Biochemist: The site on our target, a Lar family restriction alleviation protein from Acutalibacter, mixes charged side chains with exposed hydrophobic ones. How does an antibody Fv cover the greasy parts without burying a charge unpaired?

The target sequence is: MVELKSCPFCGGKAVVKTSSNSVDHCGLFSQLHSVSCSKCGATTSKTYKSEFRRDIDGFHVIHDGYEEAATDWNRRATE

The starting Fv is: VH: EVKLEESGGGLVQPGGSMKLSCVASGFTISDFVVNWVRQSPEKGLDWVAEILIEKFLYVTHYAESVKGRFTISRDDSKNSVYLQMNNLRPEDTGIYYCTPQYGLKFYWGQGTLVTVSA VL: DVVMTQTPLSLPVSLGDQASISCRSSQSLVYDDGTNSLHWFLQKPGQSPKLLIYKASNRYSGVPERFSGSGSGTDFTLKISRVEAEDLGVYFCSQRLYDSTTFGGGTKLEIK

Folding the sequences together gives this model.
């Protein structure tokens, strides 16, 4: 799990916001991610998609949008 | 010791309501996707509903035969899962099992009997 | 919903016989990686169902080698090479490829 850097605007704690968009064709599930500051509400304008194949033995990651969202947040302009 | 205890079943008239409970001990249910499965001599095993874990925002899915009438829920702080059943029909009769699953690991309780009869 | 059809409904055997149980699905159960979302459970008398075979052909931990699963797509088979008394009970196939789980109607393996 990529650790989120502090908010570049207020120094507050960043959190990943996740919504489920459960579109199940052939066992696929998806989620959308963005990162926001828990104090001031600054957020990435872009959302990132995770995709999982579901089977009897659990959910298997096809694409990790959570890592992408965290990486995008951490690339914010150098202060 | 792993233990699942289903409760809340009984006799109910058609159109009635009933709430089933499933309490886990000896393991942490919050890691498990939980299903309700019912069994009757006439229909065999019949999947009813599932509730996912917090990572997947507790998304629920229902068998078409119960959609709109049944609601699955969980309270991970109480290590418990519930099934609210409304507008019950005779075809809902059966033994209801709570079946937590983590990977290939399935737990099954003893079940609780639901009888829907006039 | 995906419909799972098992045959036979009852399978009387003598101990030591080979047994074969068929499961057919109304839709293909193949994932995009070529594996199949078809699983077999055994419910022994007075017990809850237990996983026997997963993804068509993989034996679950502790399942004897006399159990084997085969098939792909819509047609699947469970075979027991030499039936023992502990194998008696009801066998169910199941699928979880789509947004619901469905079970076959069951096959009761019993003594002649």
């Amino acid at each position: 799990m990529v650790e989120l850097k502090s908010c570049p605007f207020c120094g507050g704690k960043a959190v990943v916001k996740t919504s489920s968009n459960s579109v199940d064709h052939c066992g696929l599930f998806s989620q959308l991610h963005s990162v926001s500051c828990s104090k001031c509400g600054a957020t990435t304008s872009k959302t990132y998609k995770s995709e999982f194949r579901r089977d009897i033995d659990g959910f298997h990651v096809i694409h990790d949008g959570y890592e992408e969202a965290a990486t995008d947040w951490n690339r914010r302009a150098t202060e | 010791e792993v233990k699942l205890e289903e409760s809340g079943g009984g006799l109910v008239q058609p159109g009635g309501s009933m709430k089933l409970s499933c309490v886990a001990s000896g393991f942490t249910i919050s890691d498990f996707v939980v299903n309700w499965v019912r069994q009757s001599p006439e229909k065999g095993l019949d999947w009813v509903a599932e509730i996912l874990i917090e990572k997947f925002l507790y998304v629920t899915h229902y068998a078409e035969s119960v959609k709109g009438r049944f609601t699955i829920s969980r309270d991970d702080s109480k290590n418990s899962v519930y099934l609210q059943m409304n507008n019950l029909r005779p075809e809902d009769t059966g033994i209801y099992y709570c079946t937590p699953q983590y990977g290939l690991k399935f737990y099954w309780g003893q079940g609780t009997l639901v009888t829907v009869s006039a | 919903d995906v419909v799972m059809t098992q045959t036979p409904l009852s399978l009387p055997v003598s101990l030591g016989d080979q047994a074969s149980i068929s499961c057919r699905s109304s839709q293909s159960l193949v994932y995009d990686d070529g594996t199949n979302s078809l699983h077999w459970f055994l419910q022994k008398p007075g017990q809850s169902p237990k996983l026997l075979i997963y993804k068509a052909s993989n034996r679950y931990s502790g399942v004897p080698e006399r159990f084997s699963g085969s098939g792909s797509g819509t047609d699947f088979t469970l075979k027991i090479s030499r039936v023992e008394a502990e194998d008696l009970g009801v066998y169910f196939c199941s699928q979880r490829l789509y947004d619901s789980t469905t079970f076959g109607g069951g096959t009761k393996l019993e003594i002649k």

Structural biologist: Every structure and binding outcome here is computed, and none is measured. Numbering runs sequentially along each chain. Binder residues are marked VH or VL, and each trial is compared with the reference, the best design so far.

Biochemist: With VH L52->F and VL R96->K, does predicted binding go down?

Structural biologist: Yes, it does. VH F52 keeps the leucine's contact with target F59 and adds F29. VL K96 packs against target R54 but, like the arginine, puts positive charge beside it. VL Y98 also gains a backbone hydrogen bond there. These added contacts don't explain the decline.

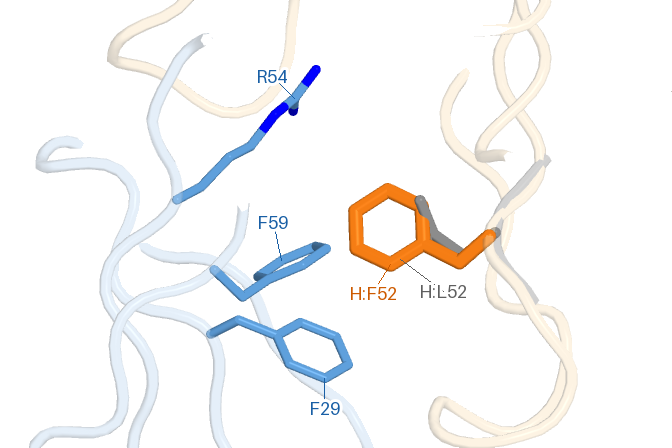
VH L52->F near target F29, R54 and F59, with the old side chain gray, the new one orange and target residues blue. Throughout, dashed lines are the polar contacts of just the one model drawn; the description keeps to bonds found in a majority of the models.

Biochemist: Does VH L57->Y with VL L97->F retain, exceed or fall short of the reference's binding?

Structural biologist: It is predicted to fall short, with no reliable pose. In the reference, VH L57 lies against target T18 and S19, while VL L97 touches target C26 and hydrogen-bonds to G27, backbone to backbone. Either aromatic replacement may be too bulky.

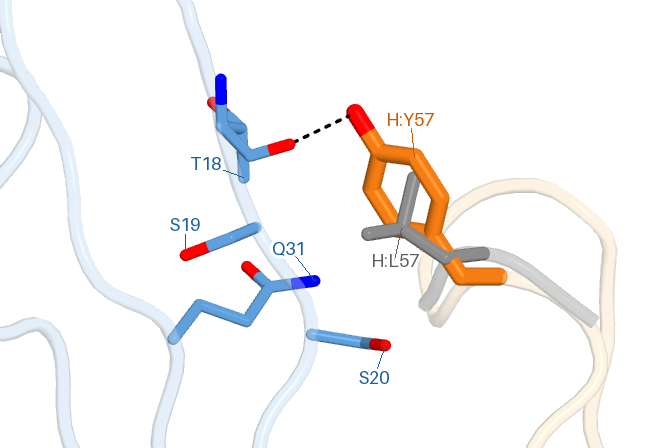
VH L57->Y near target T18, S19, S20 and Q31.

Biochemist: True or false: with VH F56->M and VL Y98->V, the Fv no longer binds as well.

Structural biologist: True, as modelled, and its placement is uncertain. VH F56, in CDR-H2, sits against target Q31, F52 and F59, whereas VL Y98 only grazes target D24 and C26. I suspect flexible methionine replaces that flat ring poorly, though the pair can't be separated.

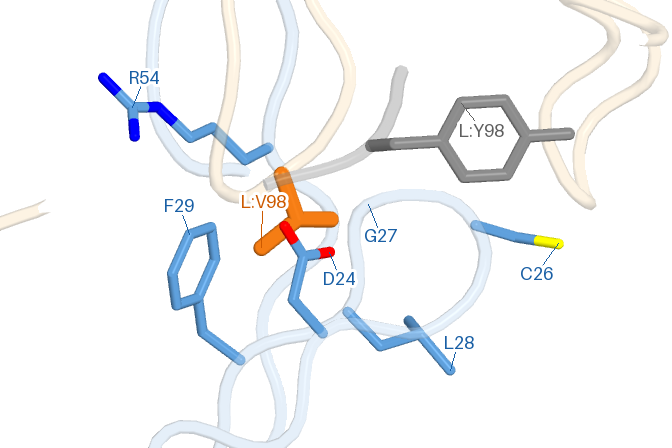
VL Y98->V laid onto the reference pose, near target D24, C26, G27 and R54.

Biochemist: If VH L57->Y and VH L104->V were the only differences, would binding stay the same?

Structural biologist: No, the prediction drops sharply and gives no trustworthy pose. VH L104, in CDR-H3, rests on target I56 and D57, which a shorter valine may not reach. VH Y57 features in another decline, but again with a partner.

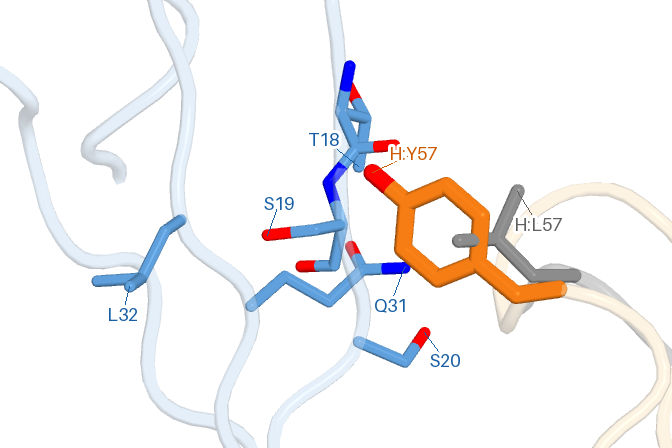
VH L57->Y laid onto the reference pose, near target T18, S19, S20 and Q31.

Biochemist: Where does VL Y31->L with VL Y98->G stand?

Structural biologist: About level with the reference in the prediction. VL Y31, in CDR-L1, hydrogen-bonds to target D55 and the R54 backbone; leucine cannot, and merely brushes them. VL G98 makes only glancing contacts, like the tyrosine it replaces. The contacts don't show why losing those bonds costs so little.

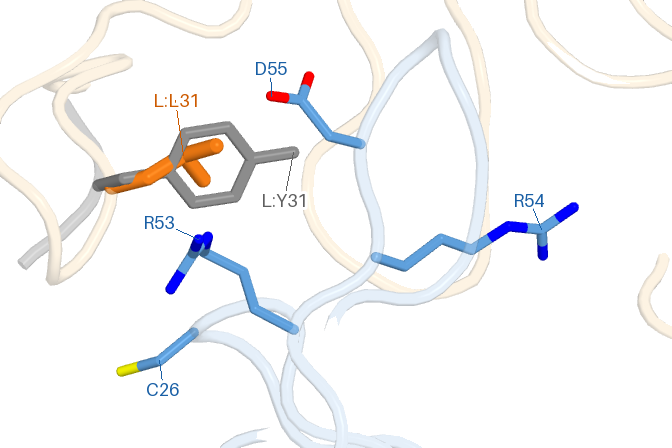
VL Y31->L near target R53, R54 and D55.

Biochemist: Does binding fall after VH V33->D and VH E50->D?

Structural biologist: Yes, predicted binding falls, and the pose is unresolved. VH E50 forms a salt bridge with target R54, and aspartate may be too short to keep it. VH D33 also introduces charge where valine skims target R54 and the hydrophobic F59.

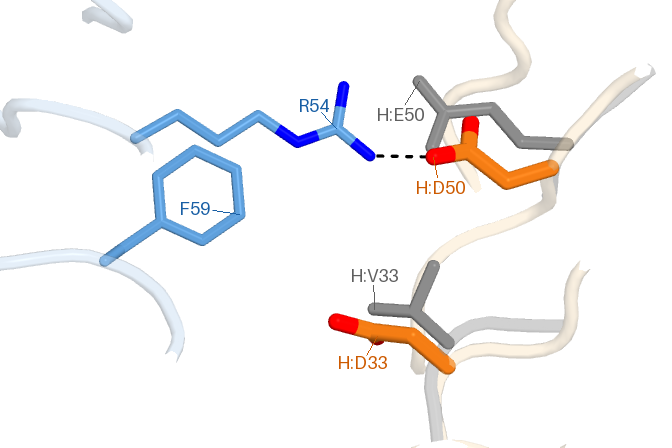
VH E50->D and VH V33->D near target R54 and F59.

Biochemist: Do VL H39->W and VL K55->H together match, beat or trail the reference?

Structural biologist: They trail far behind in the prediction, without a dependable pose. VL H39 contacts target I56, and VL K55 makes salt bridges to target D55 and D57. Histidine, shorter and mostly neutral, would probably lose those bridges, while tryptophan may crowd the isoleucine.

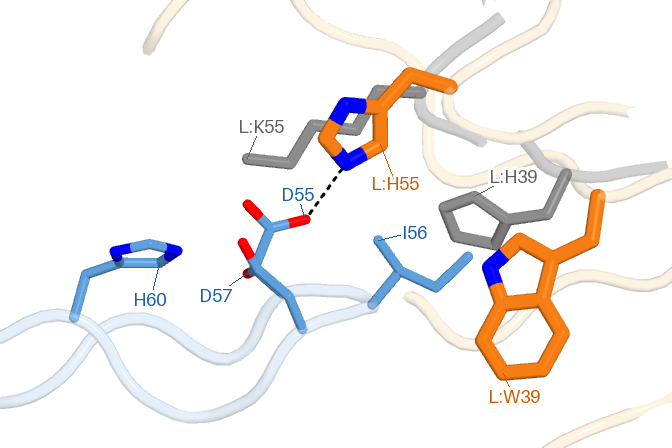
VL K55->H and VL H39->W near target D55, I56, D57 and H60.

Biochemist: True or false: VH F106->L with VL Y54->I weakens binding.

Structural biologist: False; it is expected to bind about as well. Both original rings touch target I56. VL I54, in the framework, keeps that contact, while VH L106 has no consistent partner, and VL Y31 loses its hydrogen bond to target D55. Apparently these rings aren't essential while other residues surround target I56.

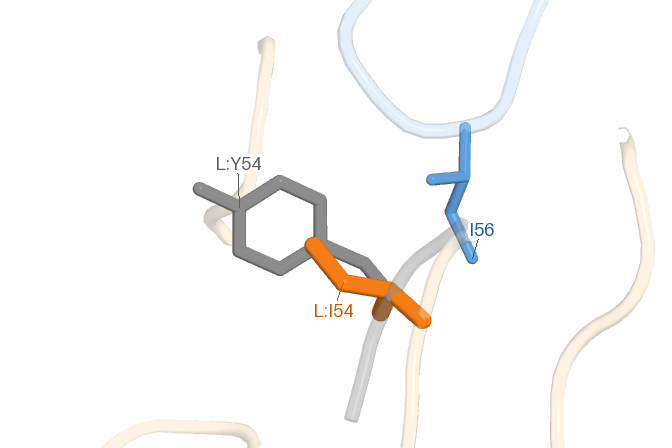
VL Y54->I beside target I56.

Biochemist: Would binding be unchanged with just VH F56->Y and VH L104->M?

Structural biologist: No, it is predicted to decrease. VH Y56 keeps target F52 and F59 but trades Q31 for F29, and VH M104 retains the leucine's partners. The bond from VL Y31 to target D55 goes, though the previous trial tolerates that. A hydroxyl may suit this phenylalanine cluster poorly, but the contacts don't settle it.

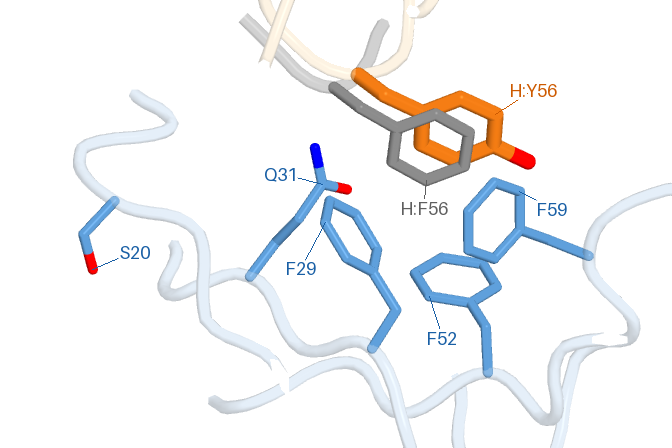
VH F56->Y near target F29, Q31, F52 and F59.

Biochemist: How does VH F56->L with VL Y31->F compare?

Structural biologist: It is modelled far behind the reference, with no convincing pose. VH L56 lacks the ring that meets target F52 and F59, and VL F31 lacks the hydrogen-bonding hydroxyl. Since an earlier variant holds level with VL L31, I suspect the VH change more.

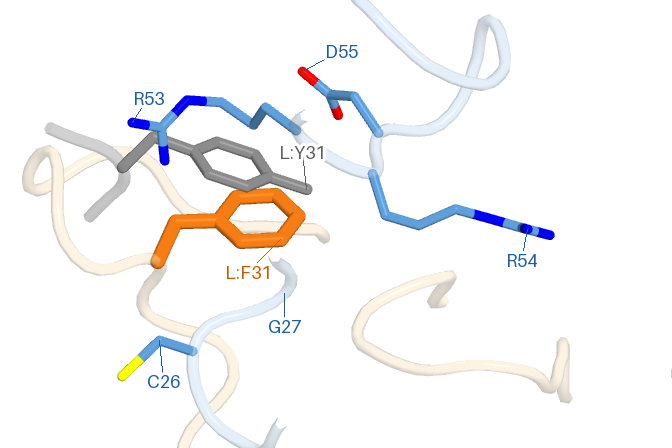
VL Y31->F near target R53, R54 and D55.

Biochemist: Is binding lower with VL D32->W and VL L97->H?

Structural biologist: No, the prediction stays roughly level. VL W32 exchanges a salt bridge with target R53 for packing against target L28, R53 and I62. VL H97 loses the leucine's hold on target C26 and G27, and VL Y31 its bond to target D55. The broad indole surface may offset those losses.

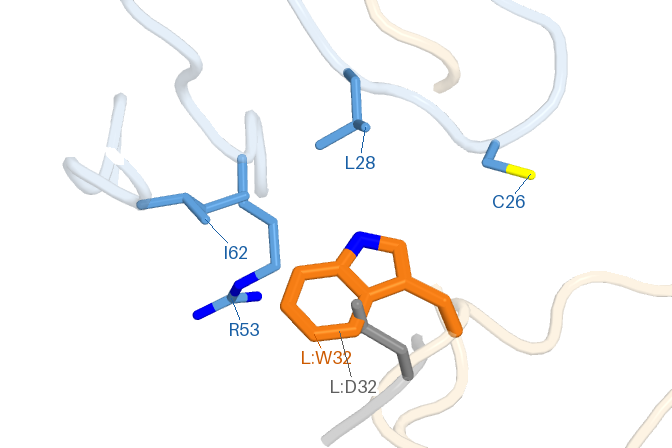
VL D32->W near target L28, R53 and I62.

Biochemist: Does VH L57->Q with VL Y31->R retain, exceed or fall short of the reference's binding?

Structural biologist: It exceeds it in the prediction and becomes the reference. Where leucine only packs, VH Q57 keeps target T18 and adds hydrogen bonds to target S20 and Q31. VL R31 preserves the bond to the target R54 backbone and forms a salt bridge with D55. Better polar pairing plausibly outweighs the like charges now close together: VL R31 with target R53, and VL D33 with target D55. Neither mutation earns the credit alone.

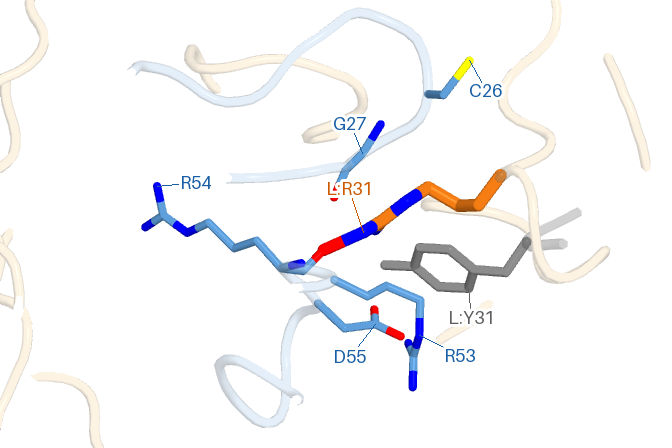
VL Y31->R near target R53, R54 and D55.

Biochemist: True or false: adding VL Y98->G and VL D99->P leaves the Fv binding less well.

Structural biologist: False; predicted binding improves, so both carry forward into the reference. In CDR-L3, VL G98 gives up the tyrosine's packing on target H25, while VL P99 settles against target V23, which aspartate hardly reaches. VH H61 now packs on target V23 and hydrogen-bonds to its backbone, and VH V59 meets target F29. Meanwhile VH F56 loses target Q31, and VL D33 loses its packing and salt bridge with target R53. Flexible glycine beside rigid proline may reshape the loop for a closer fit.

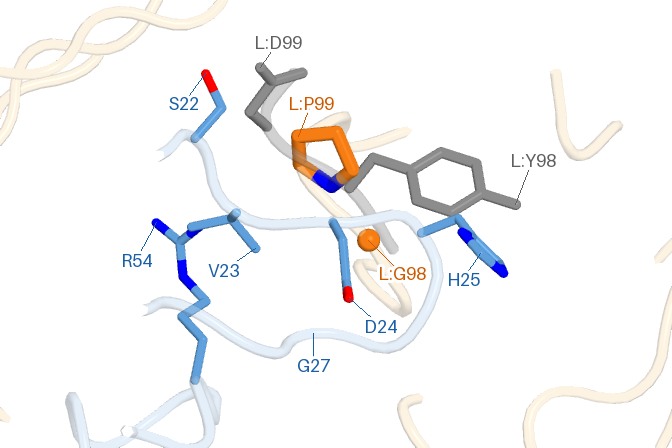
VL Y98->G and VL D99->P near target S22, V23, D24 and H25.

Biochemist: With only VL L97->G and VL P99->T changed, would binding hold steady?

Structural biologist: No, computed binding declines. VL G97 loses the backbone hydrogen bond to target G27 and just skims H25, while VL T99 still touches target V23. An earlier variant tolerates losing that bond, so adjacent glycines without the proline may simply leave the loop too loose.

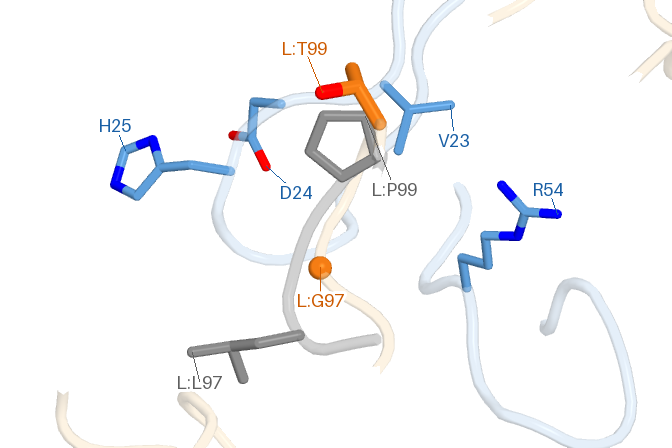
VL P99->T and VL L97->G near target V23, D24, H25 and R54.

Biochemist: Where do VH Q57->D and VL H39->W leave us?

Structural biologist: Behind the reference, by prediction. VH Q57 now packs on target T18 and S20; aspartate hydrogen-bonds to S20 but loses T18. VL W39 still touches target I56, yet VH L104, VH F106 and VL Y54 all lose it. Tryptophan may push those neighbours away, at a cost that new contacts from VL D33 to target R53 and VL K55 to target D57 don't repay.

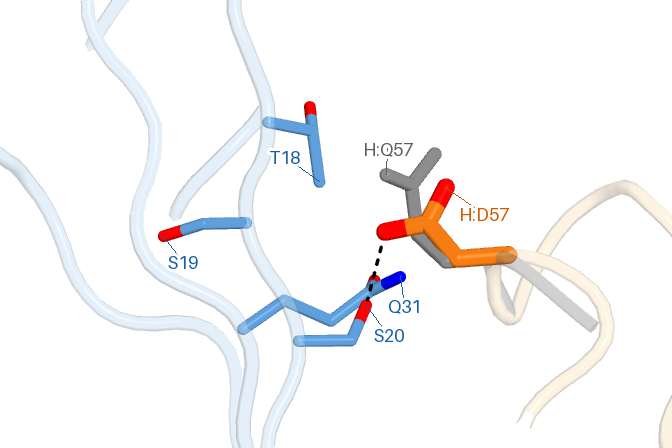
VH Q57->D near target T18, S19, S20 and Q31.

Biochemist: Does binding drop with VH E50->M and VL H39->D?

Structural biologist: Yes, steeply in the prediction, and no pose is credible. Neutral VH M50 cannot make the salt bridge to target R54. VL D39 would put a carboxylate by hydrophobic target I56, between acidic D55 and D57. Either could be costly.

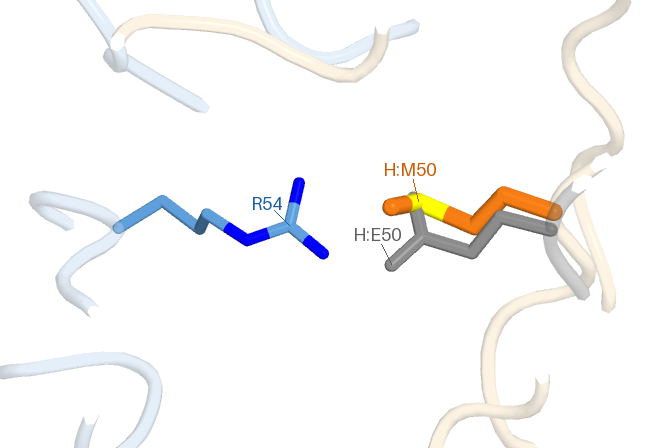
VH E50->M laid onto the reference pose, near target R54.

Biochemist: Does VH G103->S with VL K55->S match, beat or trail the reference?

Structural biologist: It is predicted to trail. VH S103, like glycine, only brushes target I56 and D57. VL S55 loses the lysine's salt bridge to target D55 and its packing on I56, which seems the likelier cause.

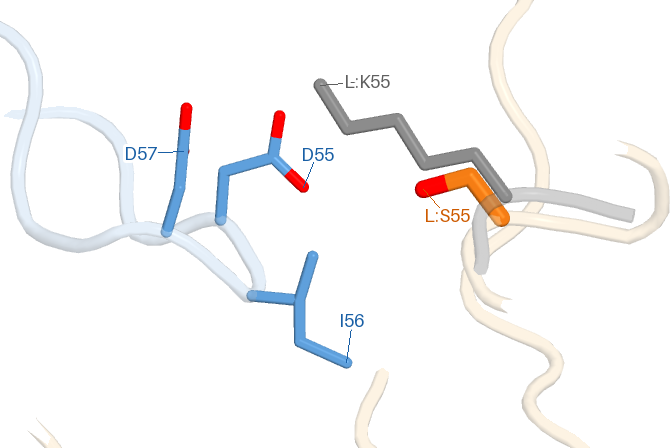
VL K55->S near target D55, I56 and D57.

Biochemist: Which design is best overall?

Structural biologist: The one carrying VH L57->Q with VL Y31->R, Y98->G and D99->P. Its predicted binding is far better than the start's, with moderate confidence in the interface.

Its sequence is: VH: EVKLEESGGGLVQPGGSMKLSCVASGFTISDFVVNWVRQSPEKGLDWVAEILIEKFQYVTHYAESVKGRFTISRDDSKNSVYLQMNNLRPEDTGIYYCTPQYGLKFYWGQGTLVTVSA VL: DVVMTQTPLSLPVSLGDQASISCRSSQSLVRDDGTNSLHWFLQKPGQSPKLLIYKASNRYSGVPERFSGSGSGTDFTLKISRVEAEDLGVYFCSQRLGPSTTFGGGTKLEIK

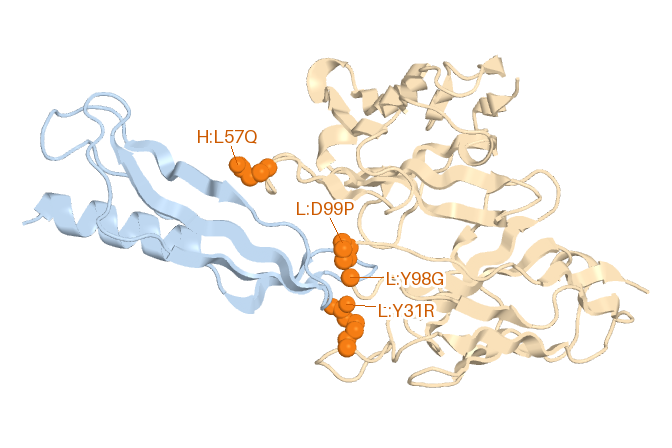
The final complex, with the target pale blue, the binder pale orange and side chains that differ from the start as orange spheres.

Biochemist: So what does this target want from a binder?

Structural biologist: Because mutations come in pairs, single-position preferences are inferences. The predictions favor long, charged side chains at the target's R53 to D57 stretch: VH E50 for R54 and VL K55 for D55. VL R31 bonds to the target R54 backbone, although its salt bridge is absent from the final model. Target I56 suits a close surround including VL H39 and VH L104, and the target's F29, F52 and F59 suit VH F56 with VH L52 alongside. Neutral, polar VH Q57 fits by target T18 and S20, and VL G98 with P99 fits the target's V23 loop.

There is apparent latitude at VL 32, VL 54 and VH 106. The predictions argue against shortening or neutralizing VH E50 or VL K55, replacing VH F56, putting tyrosine or aspartate at VH 57, and putting tryptophan or aspartate at VL 39.